# Mutating a nanobody against a YwqK family antitoxin

The target is a YwqK family antitoxin from a Pseudomonadota toxin-antitoxin system.

Target sequence: MSNAVPTTHREFWPSGGLKTEWTEIDGKKEGWRRRWLESGQLFAETEFHNGEPNGVIREWSEDGTLTLEANTKDGEFHGSYRAWWDNGVRKEEGIYENGKQAKGYRYYRINGDFWKEVKGDQGASDPALWSDVDAK

Starting nanobody, numbered sequentially along the chain: DVQLVESGGGLVQAGGSLGLSCAASGTISSYRHVGWYRQAPGKQREMVATSYPTDVTDYADSAKGRFTISRDNAKNTVYLQMNSLKPEDTAVYYCNYYIRSASGGEYDYWGQGTQVTVSS

Structure prediction before any mutation:
Amino acid sequence: MSNAVPTTHREFWPSGGLKTEWTEIDGKKEGWRRRWLESGQLFAETEFHNGEPNGVIREWSEDGTLTLEANTKDGEFHGSYRAWWDNGVRKEEGIYENGKQAKGYRYYRINGDFWKEVKGDQGASDPALWSDVDAK
Amino acid sequence: DVQLVESGGGLVQAGGSLGLSCAASGTISSYRHVGWYRQAPGKQREMVATSYPTDVTDYADSAKGRFTISRDNAKNTVYLQMNSLKPEDTAVYYCNYYIRSASGGEYDYWGQGTQVTVSS
């Protein structure tokens, strides 16, 4: 049997509802992996390529608030990274480059106040990564 | 996967000093915070010191002014310098990394713990 044929995998809650769904090619995750709460609400999705996170990742709180939207490449955070507290207030935003927070990455308190900024030795070396933050 | 190895524990007299270290293996490029916790027999585990990627630090009231957390990012190592030790500091000390996974979710990793005993 050729492993080049996409194979969809599913896991279910004891109640019978869909819990996790992903596709594999050659035994490696490819495309979206999605996860649902027992209520049926989507709470996480991650793009994979060749078995590794690569593309977009999103997560939601139990009440449906978007809590994470970020970019990955070759298994690491790379590109824009935005996170929110469960109440929808911004929590973090900035750029990752090869798994490291770049200079200018910001943290906010749950009341909305700016808390801290990564001072780092250098900002992101790829200028295109900054346009992702600006465009959003 | 992340493995944490603590060292530096031992027996020390009250008023003395002790330095703990925690070396991490594996990929730790996306940690949320790293820190030291302690647990005495019959008590709840409590935070002692926490360090963030922003270089902000936070200390339990019992540790302020006596303990210092620091990091060596090149060695993936976090340290706890403990000065002016008291018998009530006697506990097993654990290092902790809280990591945001690029595959989704956030996870705590804990070391095995190292015993610190402060004698009067």
């Amino acid at each position: 049997m050729s492993n080049a044929v996409p194979t969809t995998h599913r896991e279910f809650w004891p109640s019978g509802g869909l819990k996790t769904e992903w596709t594999e090619i050659d035994g490696k995750k490819e495309g979206w992996r999605r996860r649902w709460l027992e209520s049926g609400q989507l709470f996480a999705e991650t793009e994979f390529h060749n078995g590794e996170p690569n593309g977009v990742i999103r997560e939601w709180s139990e009440d449906g608030t978007l809590t994470l939207e970020a970019n990955t490449k070759d298994g690491e955070f790379h590109g824009s990274y935005r996170a929110w507290w469960d109440n929808g207030v911004r929590k973090e935003e900035g750029i990752y480059e090869n798994g490291k927070q770049a200079k200018g990455y910001r943290y906010y308190r749950i009341n909305g106040d700016f808390w801290k900024e990564v001072k780092g030795d250098q900002g992101a070396s790829d200028p295109a990564l900054w346009s992702d933050v600006d465009a959003k | 996967d992340v493995q944490l190895v603590e060292s530096g524990g031992g027996l020390v007299q009250a008023g003395g000093s002790l330095g703990l270290s925690c070396a991490a293996s594996g990929t730790i490029s996306s940690y949320r915070h790293v820190g030291w916790y302690r647990q005495a027999p019959g008590k709840q585990r409590e935070m002692v010191a926490t360090s963030y990627p922003t270089d902000v630090t936070d200390y339990a009231d019992s540790a302020k002014g006596r303990f210092t957390i620091s990091r060596d990012n090149a060695k993936n190592t976090v340290y706890l310098q403990m000065n002016s030790l008291k018998p009530e500091d006697t506990a097993v000390y654990y290092c902790n990394y809280y990591i945001r996974s690029a595959s989704g979710g956030e996870y705590d990793y804990w070391g095995q713990g190292t015993q610190v005993t402060v004698s009067s």

All structures, and all verdicts on whether a mutation helps binding, are computed rather than measured.

1. By the model's reckoning, the Y52F/R100L candidate binds far more weakly than the starting nanobody, which remains the current lead. In the lead, Tyr52 of CDR2 rests against target Trp115, while Arg100 of CDR3 forms a salt bridge with target Glu59 and leans on target Phe77. The candidate cannot be placed reliably. Phenylalanine keeps the ring whereas leucine loses the charge, so R100L is the likelier culprit.

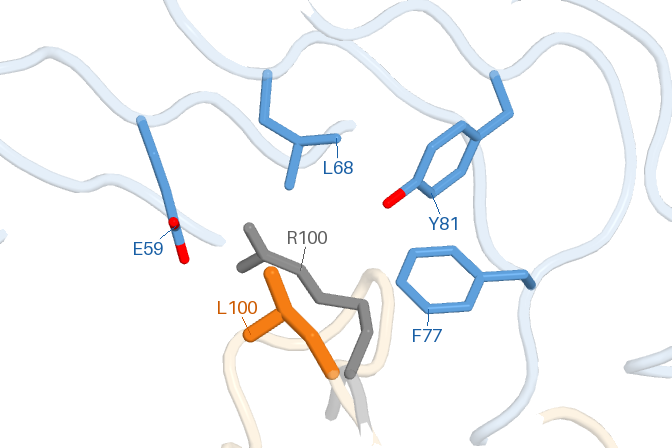
R100L laid onto the earlier pose near target Glu59 and Phe77, with the old side chain gray, the new one orange and target residues blue. Dashes in these pictures mark polar contacts in a single prediction; a bond that most other predictions lack is treated as absent in the text.

2. For binding, A102S with G105S is predicted to be very harmful. In the lead's CDR3, Ala102 touches target Glu76 and Phe77, and the Gly105 backbone hydrogen-bonds to target Glu59. No dependable pose emerges, but a side chain at 105 could crowd that bond or distort the loop.

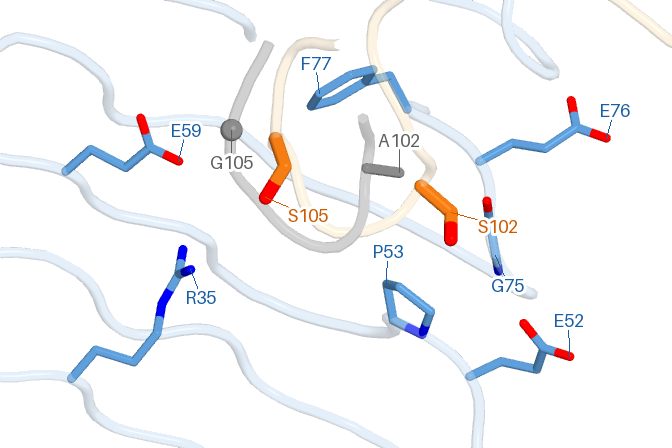
A102S and G105S superimposed on the earlier pose beside target Glu59, Glu76 and Phe77.

3. V56L in CDR2 with S103Q in CDR3 disfavors binding in the model. The lead's Val56 lies against target Trp115 and Lys116, and its Ser103 makes backbone hydrogen bonds with target Arg33 and Thr46. Both replacements are bigger, but their placement is uncertain and the contacts do not explain the loss.

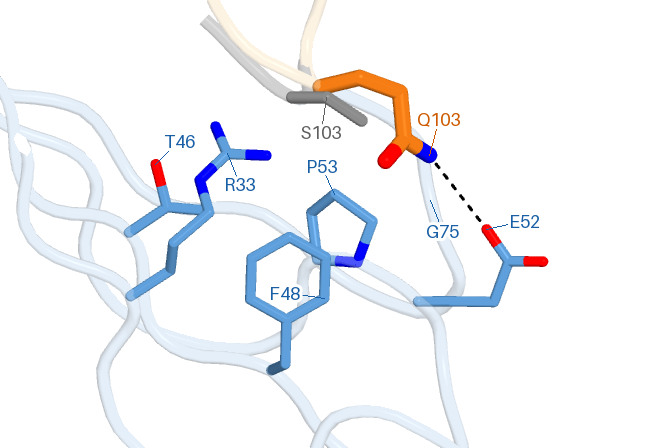
S103Q near target Arg33, Thr46 and Phe48.

4. Given R100M and G105K, the model expects greatly diminished binding. Both mutations alter residues that engage target Glu59, and no convincing pose remains. Methionine cannot form the salt bridge, and supplying a positive charge at 105 apparently does not make up for it.

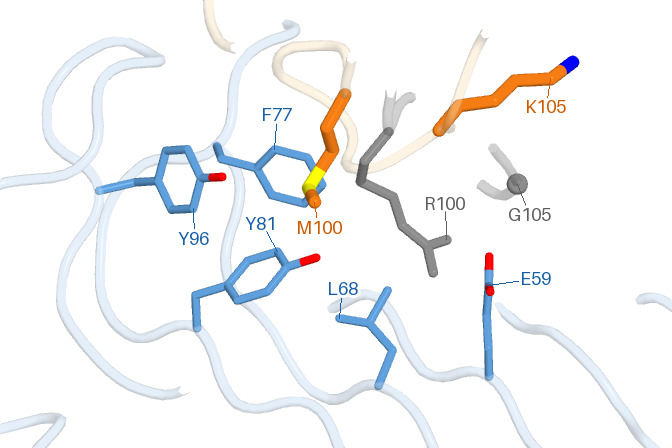
R100M and G105K overlaid on the earlier pose near target Glu59, Leu68 and Phe77.

5. V56F with G105S is likely, relative to the current lead, to be very detrimental to predicted binding. Phenylalanine adds bulk where valine meets target Trp115 and Lys116, though the new geometry is unresolved. G105S recurs from candidate 2, which raises suspicion of it.

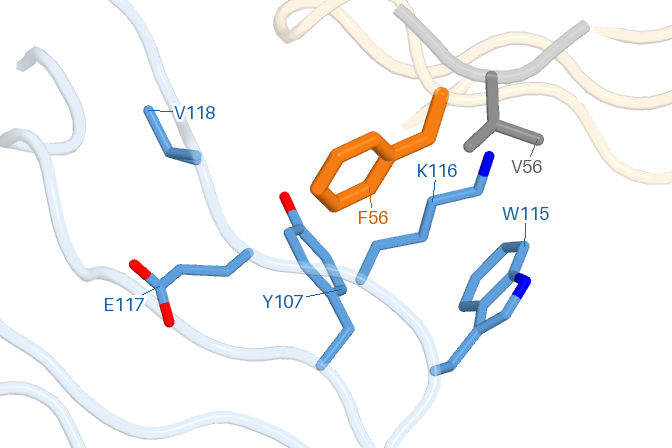
V56F beside target Tyr107, Trp115 and Lys116.

6. The model rates the T54N/G105S candidate a far weaker binder than the current lead. Thr54 in CDR2 normally contacts target Tyr107 and Lys116; where the more polar asparagine would sit is unclear. G105S has now fared badly with different partners, suggesting that the backbone contact with target Glu59 depends on glycine's small size or flexibility.

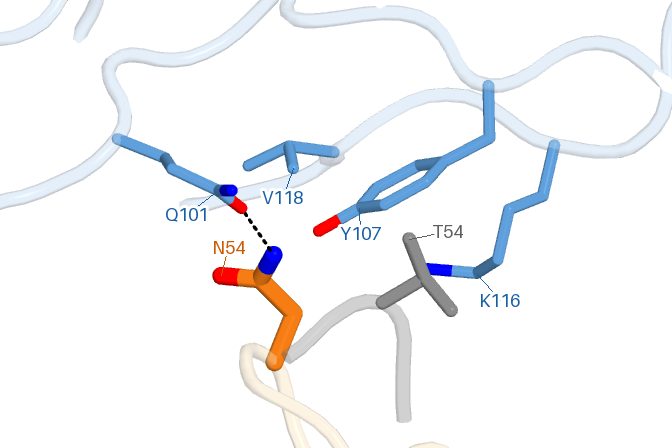
T54N near target Tyr107, Lys116 and Val118.

7. For modelled binding, R32Y with T54K is severely harmful. Arg32 in CDR1 forms a salt bridge with target Glu92 that tyrosine cannot reproduce, and lysine at 54 would bring like charge near target Lys116. With no trustworthy pose, either could be responsible.

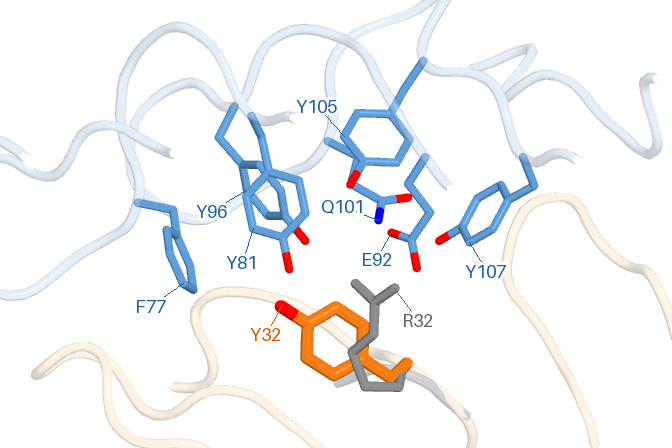
R32Y laid onto the earlier pose near target Tyr81, Glu92 and Tyr96.

8. T54L together with R100Q strongly disfavors predicted binding. Leucine enlarges the side chain facing target Tyr107 and Lys116, while glutamine offers target Glu59 hydrogen bonding but no charge. The pose is uncertain, but the result fits a need for the Arg100 salt bridge.

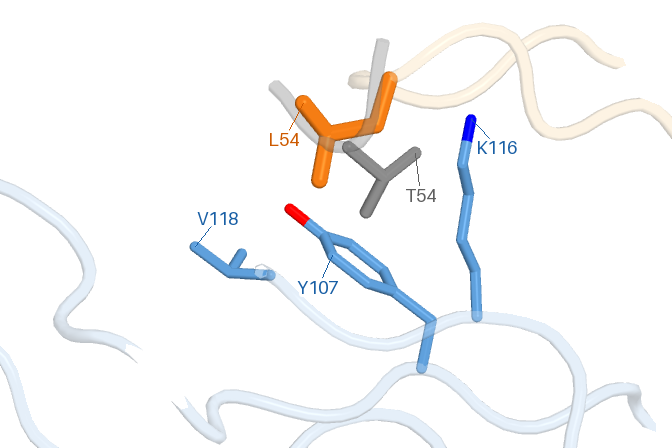
T54L beside target Tyr107, Lys116 and Val118.

9. With R32K and S103W, the model expects essentially unaltered binding, and neither is carried forward. Lys32 keeps the salt bridge to target Glu92 and adds a hydrogen bond to target Tyr81. Trp103 retains the backbone bond to target Arg33, loses the one to Thr46, and lies against the target's Phe48, Glu52 and Pro53. A large ring evidently fits here, although the pair brings no net gain.

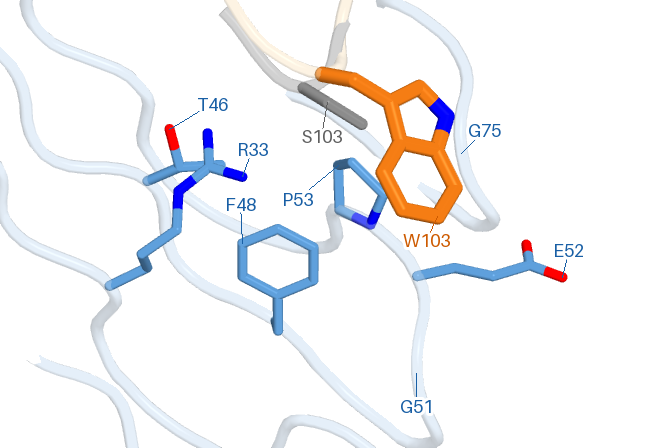
S103W among target Arg33, Phe48, Glu52 and Pro53.

10. Relative to the current lead, S101V with S103F is expected to be highly detrimental to binding. Ser101 in CDR3 only grazes target Ile57 and Phe77, and the candidate has no clear pose. Since position 103 accepts tryptophan, ring size seems a poor explanation; the branched valine may instead disturb the loop.

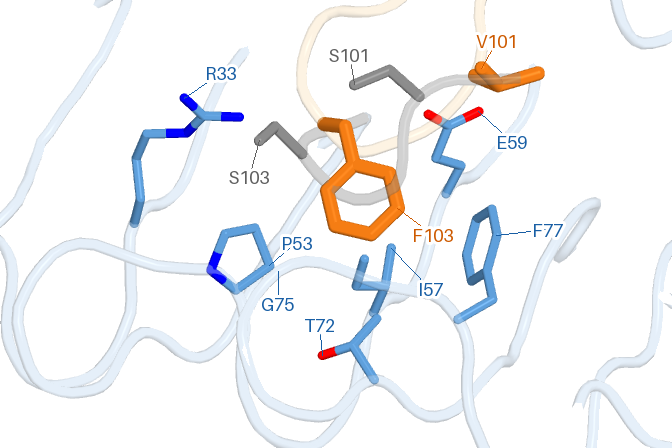
S101V and S103F near target Arg33, Pro53, Ile57 and Phe77.

11. By the model's estimate, the V56F/S103G candidate binds about as well as the current lead, which stays. Phe56 keeps contact with target Lys116 but loses Trp115, and Gly103 keeps the backbone bond to target Arg33 but not Thr46. The serine side chain looks dispensable, and tolerance of V56F here points again to G105S in candidate 5.

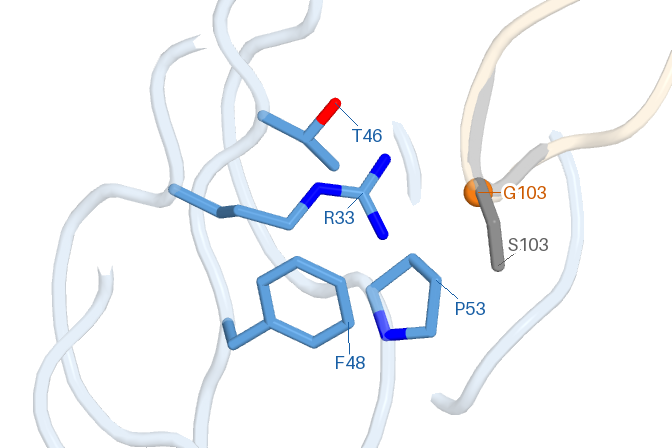
S103G near target Arg33, Thr46 and Phe48.

12. For binding, V56I with A102P is computed to be beneficial, and this candidate becomes the current lead. Ile56 keeps target Trp115 and Lys116 and also reaches Tyr107 and Val118. Pro102 adds target Pro53 and Gly75 to the Glu76 and Phe77 contacts. The nanobody shifts: Arg32 now touches and hydrogen-bonds to target Tyr81, and Tyr52 meets target Tyr107, while Ser30 leaves target Phe77 and Thr54 leaves target Tyr107 and Lys116. Fuller hydrophobic packing and a stiffer CDR3 are both plausible causes, and they cannot be separated.

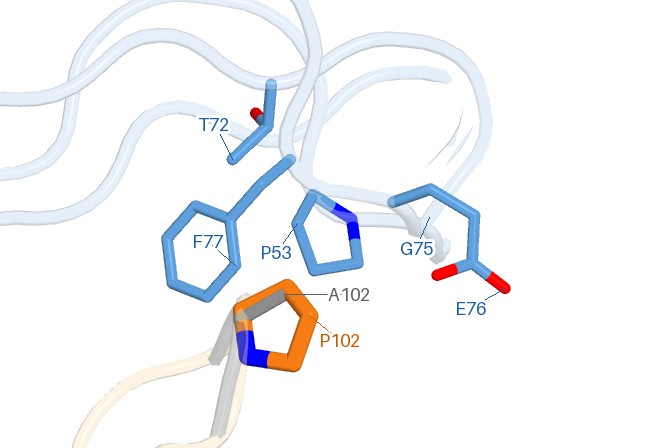
A102P beside target Pro53, Gly75, Glu76 and Phe77.

13. P102S with G105M, both in CDR3, heavily disfavors binding in the model. Serine gives up the proline ring that lies along target Gly75, Glu76 and Phe77, and methionine adds bulk where the backbone meets target Glu59. Either might unsettle the loop, and no reliable pose distinguishes them.

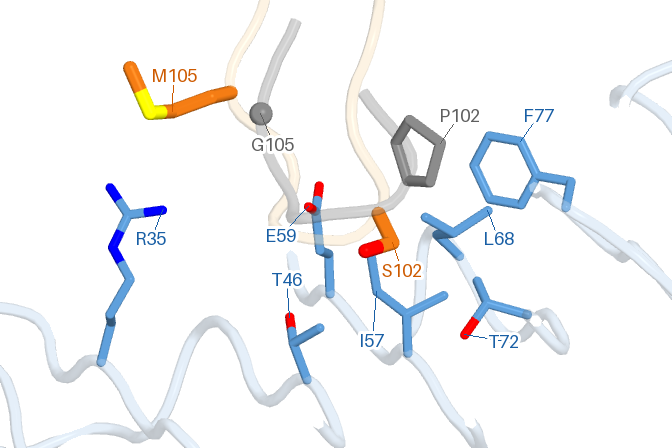
P102S and G105M superimposed on the earlier pose near target Ile57, Glu59 and Phe77.

14. Given D55I and R100L, expected binding falls sharply. Asp55 in CDR2 has no persistent target contact, whereas Arg100 pairs with target Glu59 and rests on Leu68 and Phe77. The candidate's placement is doubtful, but the lost salt bridge is again the simplest reading.

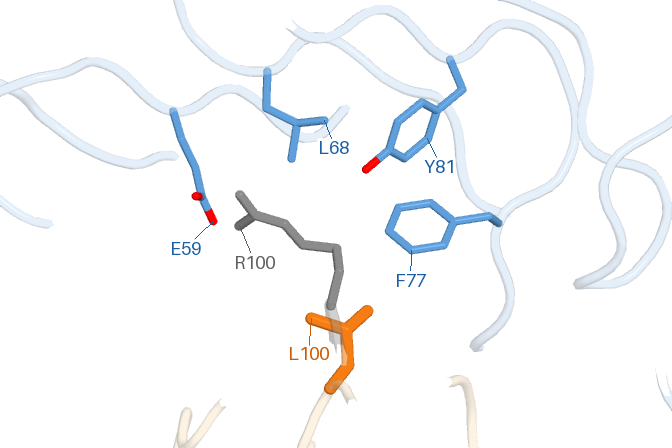
R100L overlaid on the earlier pose beside target Glu59, Leu68 and Phe77.

15. T54S with S103Y is likely beneficial for binding, according to the model, and both mutations join the current lead. Ser54 touches target Val118 as threonine did. Tyr103 keeps serine's contacts with target Phe48 and Pro53, but trades the backbone bond to target Arg33 for a hydrogen bond to target Glu52. Elsewhere, the nanobody's own Pro53 gains target Gln101, while Arg100 loses target Phe77 and Pro102 loses target Pro53. A ring with a polar tip seems well suited to this partly hydrophobic, partly acidic patch, though T54S may contribute.

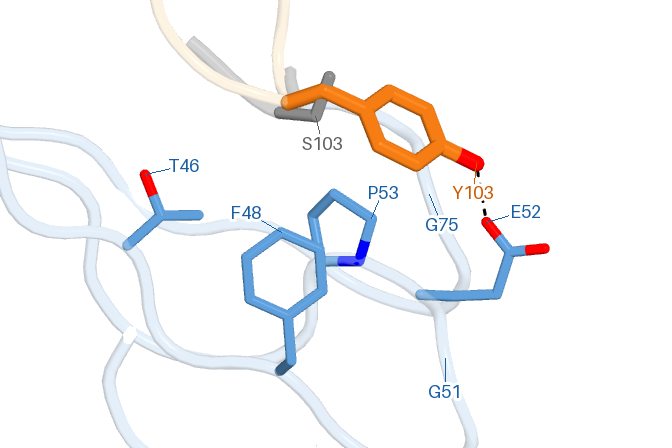
S103Y among target Phe48, Glu52 and Pro53.

16. The model reckons the I56T/D58P candidate a much weaker binder than the current lead. In the lead's CDR2, Ile56 nestles against target Tyr107, Trp115 and Lys116, and Asp58 forms a salt bridge with target Arg109 while touching Trp115. The new contacts cannot be assigned, but threonine reduces the hydrophobic surface, and proline removes the charge and may distort the backbone.

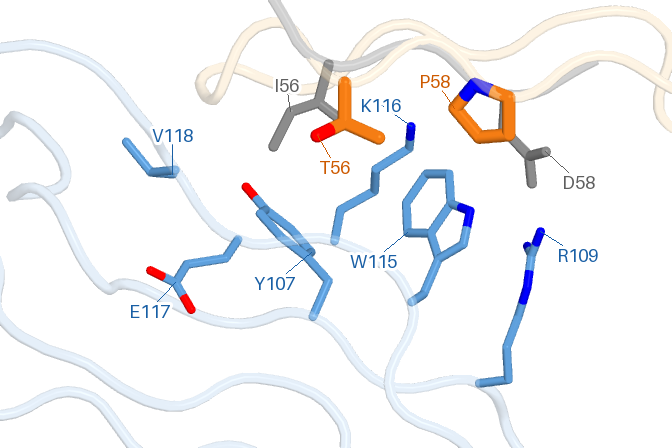
I56T and D58P laid onto the earlier pose near target Tyr107, Arg109 and Trp115.

17. For predicted binding, I56L with P102D is very harmful, so the current lead stands. Leucine changes the branching that faces target Tyr107, Trp115 and Lys116. Aspartate frees the backbone and would put negative charge beside target Glu76. Repulsion is plausible, but there is no firm pose to confirm it, and Leu56 also appeared in candidate 3.

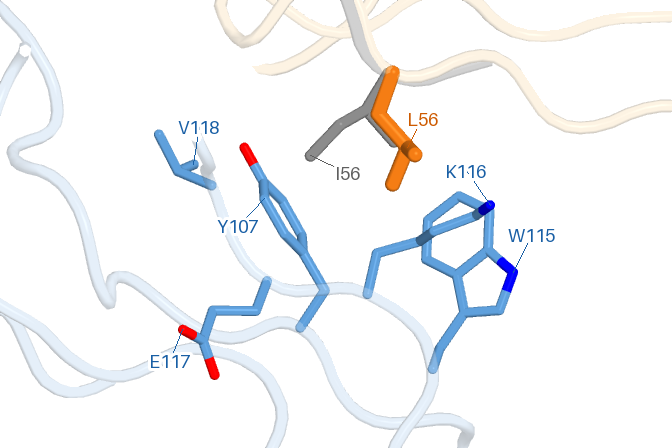
I56L beside target Tyr107, Trp115 and Lys116.

The best design overall is candidate 15, carrying T54S, V56I, A102P and S103Y. It is predicted to bind far better than the starting nanobody, with moderate confidence in the modelled interface.

Final sequence: DVQLVESGGGLVQAGGSLGLSCAASGTISSYRHVGWYRQAPGKQREMVATSYPSDITDYADSAKGRFTISRDNAKNTVYLQMNSLKPEDTAVYYCNYYIRSPYGGEYDYWGQGTQVTVSS

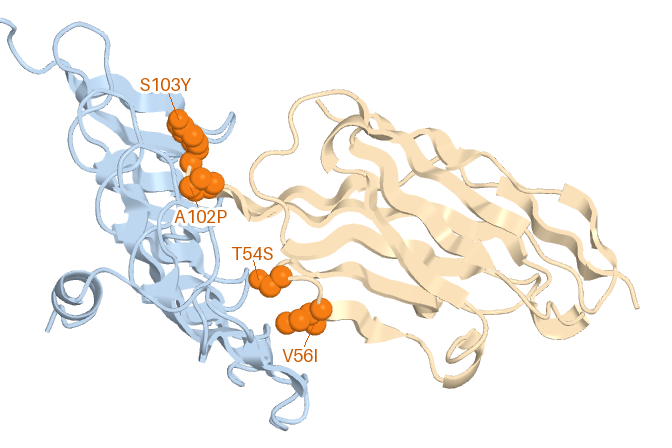
The final complex, with the target pale blue, the nanobody pale orange and side chains that differ from the start as orange spheres.

In CDR3, the predictions favor Arg100 and Gly105 to engage target Glu59, proline at 102 against target Gly75 through Phe77, and tyrosine at 103 to cover target Phe48 and Pro53 while bonding to Glu52. In CDR2, they favor aromatic Tyr52 and branched, hydrophobic Ile56 against target Tyr107 and Trp115, a small residue at 54, and acidic Asp58 opposite target Arg109. Position 32 in CDR1 appears to suit a long, basic hydrogen-bond donor; its arginine ends up bonding to target Tyr81 and Tyr96.

The mutations all came in pairs, so these individual preferences are inferences. The clearest things to avoid are neutralizing position 100 and adding a side chain at 105, since every such candidate is predicted to bind far worse. Serine or aspartate at 102 and leucine or threonine at 56 also look unfavorable, on thinner evidence.